Biochemist: The target is the REDY-like protein HapK from Actinomycetes: MLRAVFVRTLKAGVTYEQFMEAWVPEDVDDYPAKVSVSRNAADDRQVITILELDMSVAEFEDKRTALTRPDALERLAEIVDTTELAGLYEDVFGNKDL

The starting antibody Fv, numbered sequentially along each chain, is: VH: QVQLQQSGPRLVRPSQTLSLTCAISGDSVNKELIAWSWIRQSPSRGLEWLGRTYIRTSWYNDYAVSVKSRITVNPDTSRNQFTLQLNSVTPEDTALYYCARALHSEFTDIIQYWGQGTLVTVSS VL: QSALTQPASVSGSPGQSITISCTGTSSEVRNLYGVTWYQQHPDKAPKVLLYYATKRLSGVSSRFSGSKSGNTASLTISGLQAEDQADYHCSSYVMSTYHVFGGGTKLTVL

A model of the two together, with the target as the first chain:
């Protein structure tokens, strides 16, 4: 299980609902990942986006570009102030391993 | 409307530095999820990606291996533009140079908006 | 230096379908998910048609479609029209860092 993780600070006055409108794929049914979006409890301008990917790193290299669409990036570019983190993480432990 | 206006000399002598400027209107050079890129085109080599600059918490650059020792791409936030400098040019650097705006993330780079191009000749 | 290989030229008559290939010849460029297809008319900058090998950019005609099999990405133009006469380029975004381009394909509409 892989996780693509993005931590972004939105421009002043931008809500997480506006972020969701910019991010949501036009074709929700064909989106190849399970997504969660969370707000920073202490900073209402910061969101974390996590894509859960049921694939290996090698499989991800073959498919990585299908996860992000230019229209979503174009909309996000209008509302994102900074990107503090963008990375790919491989799961090594979870509660199911207890 | 995003527009990219290129400027700079069209004739450069061998061993000199090629310098080009790309002025941005309808957008900001200081924008997340955007990379500001240079591409060149010649009959013998076709299209050739040269490099980009982009901001996260600070400014970053990526350069093509073929030019990495000679190239610099710099943003200029005060003038809302970005520049190309290519040192120690030879006649093989003769090409049509494009600036471009790319949609950029850690996993993708889509070079979508292009300037009109500047033909640079390197000749004695 | 390996790059993407395209045919130098293709031709077709109006109303036909034609296909332009883009083959990765090096291990670094054989992952074609990062493929972008460009159309370039004379004296103009390239224009993106497809990204991620198969996805049309907004506003691009559905006559343009893409596919990928093995080390080859393909651009198909159906219902060929006179204005489709142009140069066509493929590129691959390699190692999340840089682009490599094919040599380009000149399409002639007969």
């Amino acid at each position: 299980m892989l996780r693509a993780v993005f931590v972004r600070t939105l421009k002043a006055g931008v809500t997480y609902e506006q972020f969701m409108e910019a991010w949501v794929p036009e074709d929700v049914d064909d989106y190849p990942a399970k997504v969660s979006v969370s707000r920073n409890a202490a900073d209402d301008r910061q969101v974390i986006t996590i894509l859960e990917l049921d694939m290996s790193v090698a499989e991800f290299e073959d498919k990585r570009t299908a996860l992000t669409r230019p229209d979503a990036l174009e909309r996000l570019a209008e509302i994102v102030d900074t990107t503090e983190l963008a990375g790919l993480y491989e799961d090594v432990f979870g509660n199911k391993d207890l | 409307q995003v527009q990219l206006q290129q400027s700079g000399p069209r004739l450069v002598r061998p061993s000199q530095t090629l310098s080009l400027t790309c002025a941005i209107s309808g957008d900001s050079v200081n924008k997340e999820l955007i990379a500001w890129s240079w591409i060149r085109q010649s009959p013998s080599r076709g299209l050739e990606w040269l490099g980009r600059t982009y901001i996260r918490t600070s400014w970053y650059n990526d350069y093509a291996v073929s030019v990495k020792s000679r190239i610099t791409v710099n943003p200029d936030t005060s003038r809302n533009q970005f520049t190309l400098q290519l040192n120690s040019v030879t006649p093989e650097d003769t090409a049509l140079y494009y600036c471009a705006r790319a949609l950029h993330s850690e996993f993708t780079d889509i070079i979508q908006y292009w300037g009109q191009g500047t033909l640079v000749t390197v000749s004695s | 230096q390996s790059a993407l290989t395209q045919p130098a030229s293709v031709s077709g008559s109006p109303g036909q379908s034609i296909t332009i290939s883009c083959t990765g010849t090096s291990s670094e460029v054989r992952n074609l998910y990062g493929v972008t297809w460009y159309q370039q008319h004379p004296d103009k900058a390239p224009k993106v048609l497809l990204y991620y090998a198969t996805k049309r950019l907004s506003g691009v005609s559905s006559r343009f479609s893409g596919s990928k099999s093995g080390n080859t990405a393909s651009l198909t133009i159906s219902g060929l029209q006179a204005e489709d006469q142009a140069d066509y380029h493929c590129s691959s975004y390699v190692m999340s860092t840089y682009h490599v381009f094919g040599g380009g394909t000149k399409l002639t509409v007969l």

Structural biologist: All structures and binding effects here are predicted from computer models, not measured.

Biochemist: The first round changes heavy-chain glutamate 32 to glutamine and isoleucine 110 to leucine. Is that an improvement?

Structural biologist: Yes, a predicted improvement, and it becomes the parent sequence. Gln32 keeps glutamate's hydrogen bonds to target Thr83 and adds one to the Asp81 backbone, plausibly because its amide can donate. Heavy-chain Asp27 also loses its proximity to the like-charged target Glu78. Position 110 rests against target Pro70 either way, but neither change can be credited alone.

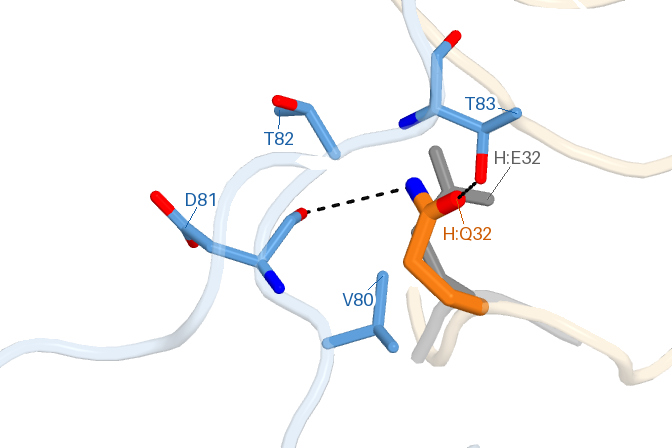
Heavy-chain glutamate 32 (gray) to glutamine (orange), with target residues Val80 to Thr83 (blue). The close-ups each come from a single predicted structure, whose polar contacts are dashed; only those that persist from model to model count as bonds in the text.

Biochemist: How do heavy-chain glutamine 112 to phenylalanine and light-chain tyrosine 33 to asparagine alter recognition?

Structural biologist: Predicted recognition improves greatly, and both are kept. Gln112 only grazes target Glu74, whereas phenylalanine meets Pro70, a good partner for an aromatic ring. Light-chain position 33 trades packing against target Asp62 for a hydrogen bond to its backbone. Either or both could be responsible.

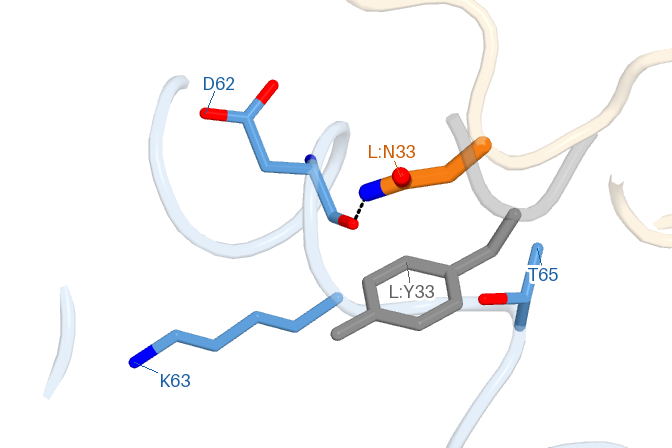
Light-chain tyrosine 33 to asparagine, with target Asp62, Lys63 and Thr65.

Biochemist: Does heavy-chain threonine 57 to valine weaken or strengthen binding?

Structural biologist: Neither; predicted binding is about steady, so threonine stays. Both residues touch target Glu84 and form a backbone-to-backbone hydrogen bond with Thr83, suggesting the hydroxyl matters little.

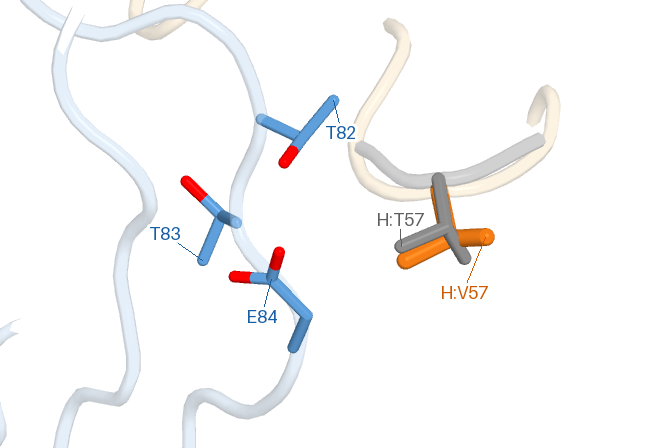
Heavy-chain threonine 57 to valine, with target Thr82, Thr83 and Glu84.

Biochemist: Is heavy-chain serine 105 to phenylalanine likely to strengthen binding?

Structural biologist: Yes, that is the prediction, and it joins the parent sequence. Serine reaches only target Leu73, while the ring also contacts Phe6, Leu67 and Thr68, probably filling a largely hydrophobic hollow. Light-chain Met95 also settles against target Phe60 and Arg64.

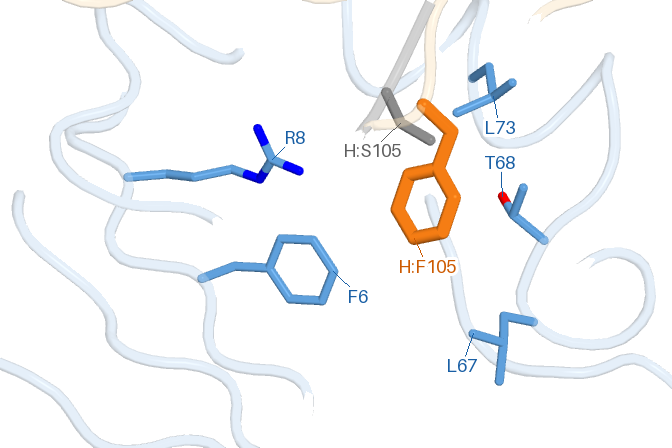
Heavy-chain serine 105 to phenylalanine, with target Phe6, Leu67, Thr68 and Leu73.

Biochemist: Is heavy-chain leucine 33 to isoleucine an improvement over the parent sequence?

Structural biologist: No, it's a large predicted step backward, so leucine stays. Leucine lies against the target helix at Leu76 and Ala77, but the variant cannot be placed reliably. Branching nearer the backbone may fit poorly there.

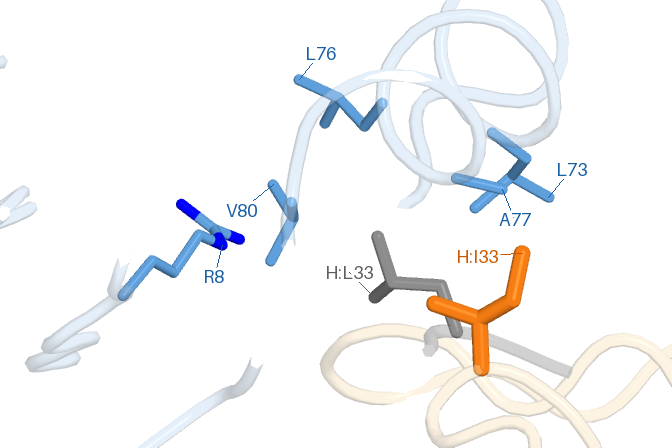
Heavy-chain leucine 33 to isoleucine, with target Leu73, Leu76 and Ala77.

Biochemist: What happens to recognition with heavy-chain arginine 56 to tyrosine and light-chain tyrosine 51 to leucine?

Structural biologist: Modelled recognition worsens sharply, and neither is kept. In the parent sequence, Arg56 leans on target Thr83 and Tyr51 on target Pro70. The variant has no dependable bound structure, so contacts cannot say which change hurts.

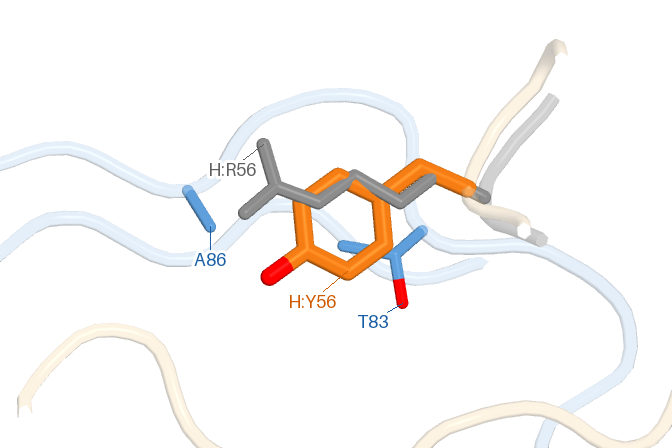
Heavy-chain arginine 56 to tyrosine, with target Thr83 and Ala86.

Biochemist: Do heavy-chain phenylalanine 105 to valine and light-chain tyrosine 51 to phenylalanine weaken or strengthen binding?

Structural biologist: They greatly weaken predicted binding and are dropped. Valine retains only target Phe6, and light-chain Met95 loses target Phe60, while Phe51 still meets target Pro70. An underfilled hollow at 105 seems the likelier cause, though the lost tyrosine hydroxyl could contribute.

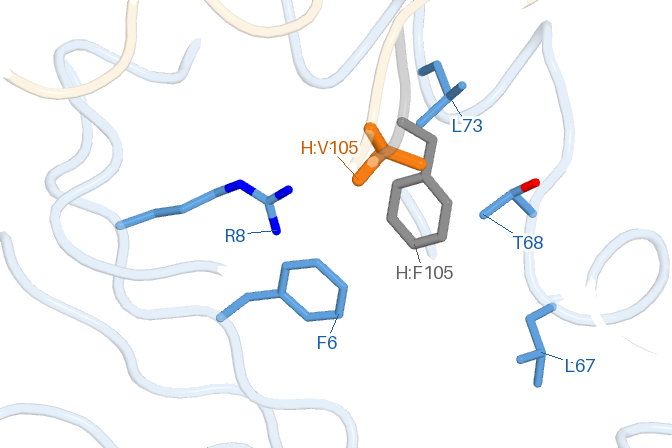
Heavy-chain phenylalanine 105 to valine, with target Phe6, Leu67, Thr68 and Leu73.

Biochemist: Are light-chain asparagine 33 to glutamate and methionine 95 to asparagine likely to strengthen binding?

Structural biologist: No, they are expected to weaken it, and the parent sequence stands. Glu33 loses the hydrogen bond to target Asp62 and only brushes that acidic residue. The shorter, polar Asn95 skims target Glu61 and Arg64, giving up methionine's packing on Phe60 and Arg64. Both losses may matter.

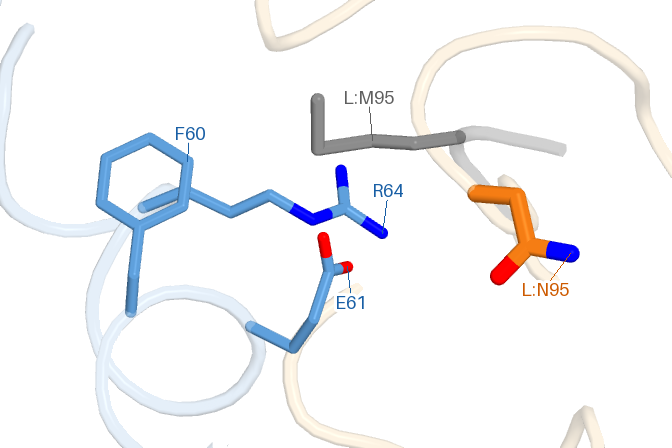
Light-chain methionine 95 to asparagine, with target Phe60, Glu61 and Arg64.

Biochemist: This round pairs heavy-chain leucine 33 to isoleucine with light-chain asparagine 31 to aspartate. Is it an improvement?

Structural biologist: No, it's a large computed setback and is discarded. Asp31 replaces a hydrogen bond to target Asp62 with a nearby like charge. Ile33 does contact target Leu73, Leu76 and Ala77 here, but heavy-chain Thr57 loses its bond to target Thr83, and heavy-chain Phe105 loses target Leu67. New contacts to target Arg64 and Pro70 apparently don't compensate. Isoleucine fares badly alone, so aspartate's share is uncertain.

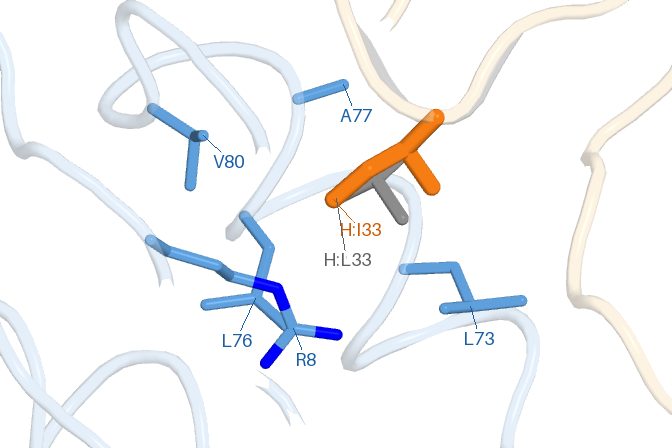
Heavy-chain leucine 33 to isoleucine, with target Arg8, Leu73, Leu76, Ala77 and Val80.

Biochemist: How do heavy-chain phenylalanine 105 to glutamate and glutamate 106 to glycine alter recognition?

Structural biologist: Predicted recognition worsens, so neither carries forward. Glycine gives up Glu106's salt bridge to target Arg8 and most of its contact with Phe6 and Ala86. Glu105 takes over that bridge and hydrogen-bonds to target Thr68, but misses Leu67. The heavy-chain Thr57 backbone bond and light-chain Met95 packing also disappear.

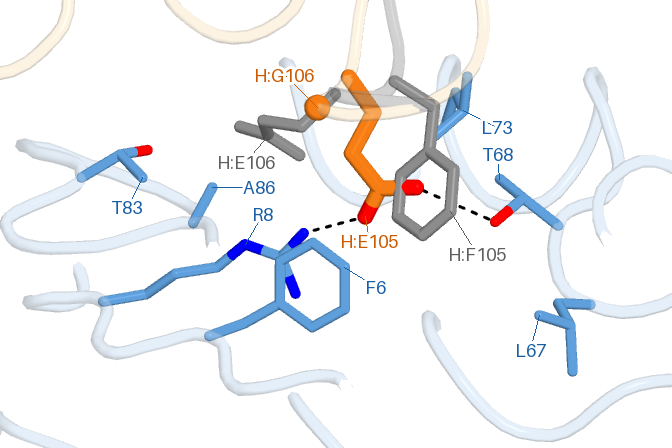
Heavy-chain phenylalanine 105 to glutamate and glutamate 106 to glycine, with target Phe6, Arg8, Thr68 and Ala86.

Biochemist: Do heavy-chain leucine 33 to isoleucine and light-chain methionine 95 to serine weaken or strengthen binding?

Structural biologist: They weaken predicted binding severely and are set aside. No reliable arrangement emerges. Serine is probably too small to replace methionine against target Phe60 and Arg64, but the isoleucine alone could explain the result.

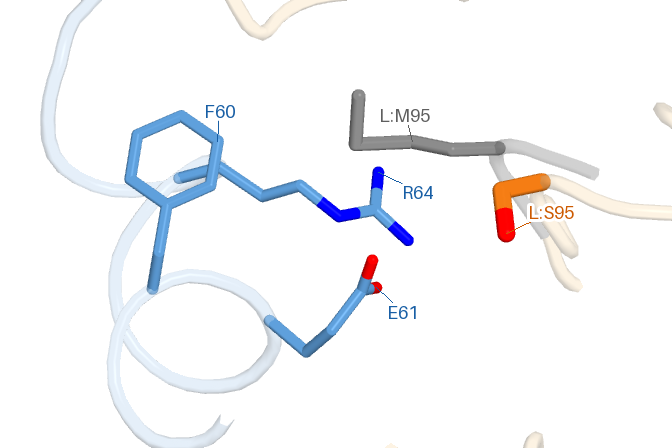
Light-chain methionine 95 to serine, overlaid on the parent's pose, with target Phe60, Glu61 and Arg64.

Biochemist: Is heavy-chain glutamate 106 to glycine alone likely to strengthen binding?

Structural biologist: No, predicted binding is far weaker, with no trustworthy placement, so glutamate stays. The milder loss when Glu105 accompanies this change suggests that an acidic partner for target Arg8 matters. Glycine may also loosen the loop.

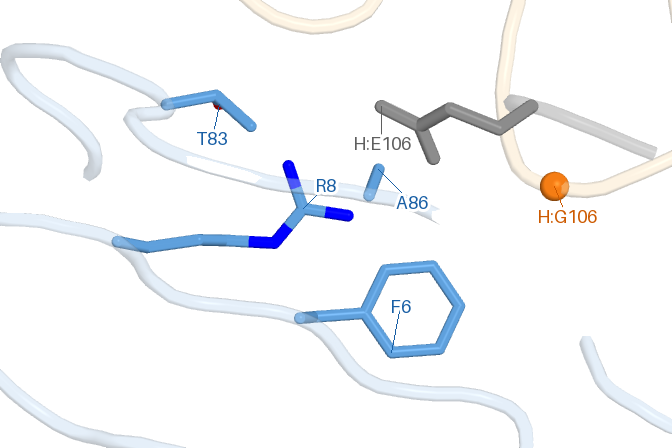
Heavy-chain glutamate 106 to glycine, overlaid on the parent's pose, with target Phe6, Arg8 and Ala86.

Biochemist: Do heavy-chain glutamine 32 to leucine and leucine 110 to tyrosine improve on the parent sequence?

Structural biologist: No, they are a major predicted step backward and are dropped. Leucine cannot make glutamine's side-chain hydrogen bonds to target Asp81 and Thr83, and tyrosine may crowd target Pro70. Without a credible bound model, both explanations are tentative.

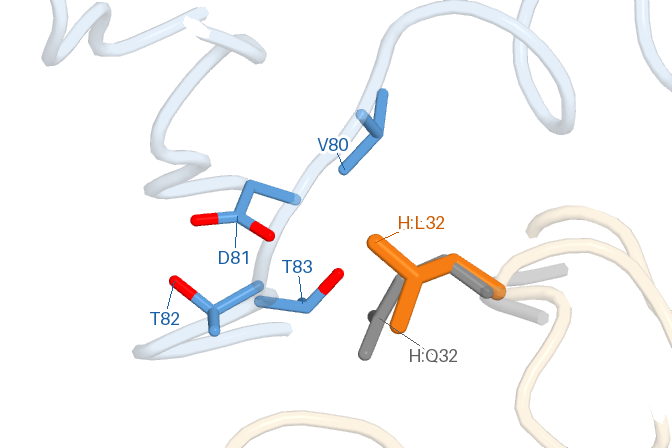
Heavy-chain glutamine 32 to leucine, overlaid on the parent's pose, with target residues Val80 to Thr83.

Biochemist: How does recognition respond to heavy-chain phenylalanine 112 to valine and light-chain asparagine 31 to phenylalanine?

Structural biologist: It worsens greatly in the prediction, and the parent sequence remains. Val112 falls short of target Pro70, while Phe31 touches target Glu61 and Asp62 without asparagine's hydrogen bond. Light-chain Asn33 and Tyr52 lose their bonds to the target backbone, and heavy-chain Phe105 loses target Leu67. A new salt bridge from light-chain Lys68 to target Asp62 seems insufficient compensation.

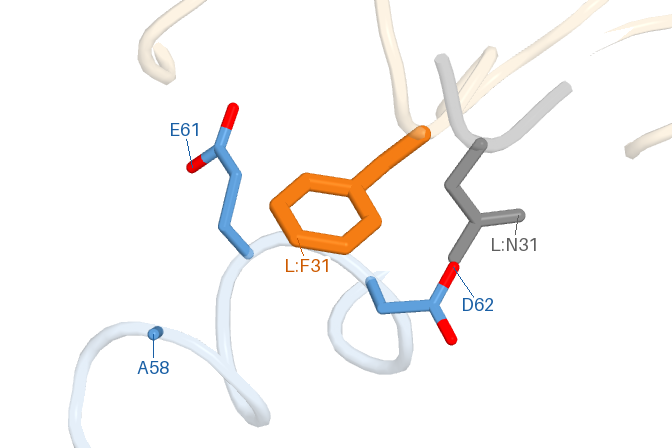
Light-chain asparagine 31 to phenylalanine, with target Ala58, Glu61 and Asp62.

Biochemist: Do heavy-chain phenylalanine 105 to lysine and light-chain glycine 34 to asparagine weaken or strengthen binding?

Structural biologist: Computed binding weakens sharply, and neither is kept. The variant's placement is uncertain, but lysine would bring positive charge into a hydrophobic spot near target Arg8. Gly34 just grazes target Thr65, and a side chain there might not fit.

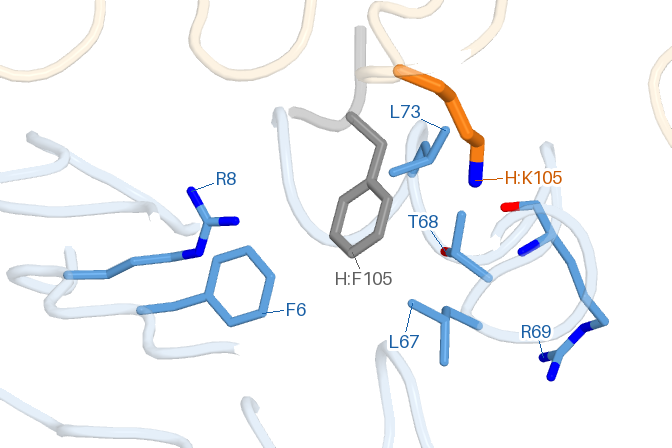
Heavy-chain phenylalanine 105 to lysine, overlaid on the parent's pose, with target Phe6, Arg8, Leu67 and Leu73.

Biochemist: Is heavy-chain glutamine 32 to isoleucine likely to strengthen binding?

Structural biologist: No, it is expected to weaken it greatly, so glutamine stays. No convincing complex emerges. As with leucine, the likely problem is a nonpolar side chain where target Asp81 and Thr83 offer hydrogen bonds.

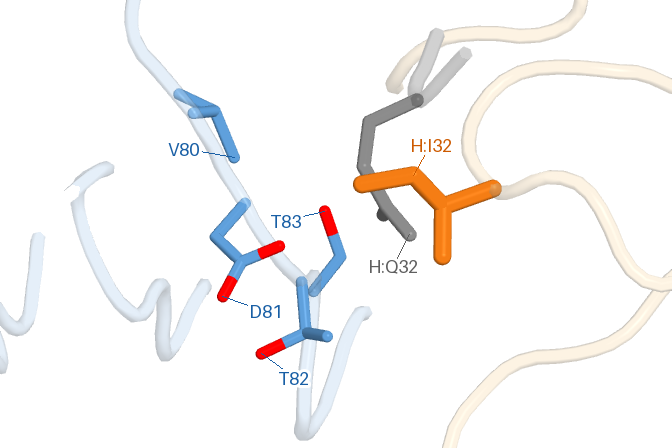
Heavy-chain glutamine 32 to isoleucine, with target residues Val80 to Thr83.

Biochemist: Which design ranks best overall?

Structural biologist: The one from round four, predicted to bind far better than the start. It carries heavy-chain Gln32, Phe105, Leu110 and Phe112, plus light-chain Asn33: VH: QVQLQQSGPRLVRPSQTLSLTCAISGDSVNKQLIAWSWIRQSPSRGLEWLGRTYIRTSWYNDYAVSVKSRITVNPDTSRNQFTLQLNSVTPEDTALYYCARALHFEFTDLIFYWGQGTLVTVSS VL: QSALTQPASVSGSPGQSITISCTGTSSEVRNLNGVTWYQQHPDKAPKVLLYYATKRLSGVSSRFSGSKSGNTASLTISGLQAEDQADYHCSSYVMSTYHVFGGGTKLTVL

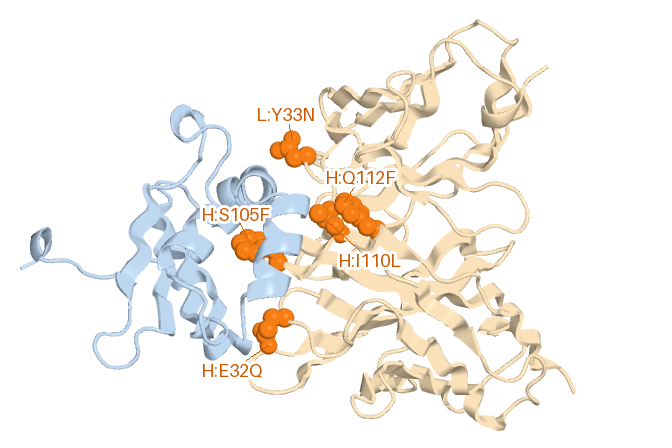
The whole final complex, with the target pale blue, the binder pale orange and side chains differing from the start as orange spheres.

Biochemist: What does this target want from a binder?

Structural biologist: The predictions favor a hydrophobic center with polar edges. In the center, heavy-chain position 105 suits an aromatic ring against target Phe6, Leu67 and Leu73, beside heavy-chain Phe107 on target Phe6 and Phe60. Heavy-chain Glu106 supplies an acid for target Arg8. Heavy-chain Leu103, Leu110 and Phe112 surround target Pro70 together with light-chain Tyr51, while light-chain Met95 covers target Phe60 and Arg64.

At the edges, the models favor neutral amides: heavy-chain Gln32 for target Asp81 and Thr83, and light-chain Asn31 and Asn33 for target Asp62. Heavy-chain position 33 prefers leucine against the target helix, whereas 57 accepts threonine or valine.

Single changes argue against isoleucine at heavy-chain 32 or 33, serine at 105 and glycine at 106. Paired changes suggest, less firmly, avoiding charge at heavy-chain 105, acids near target Asp62, and smaller side chains at heavy-chain 112 or light-chain 95.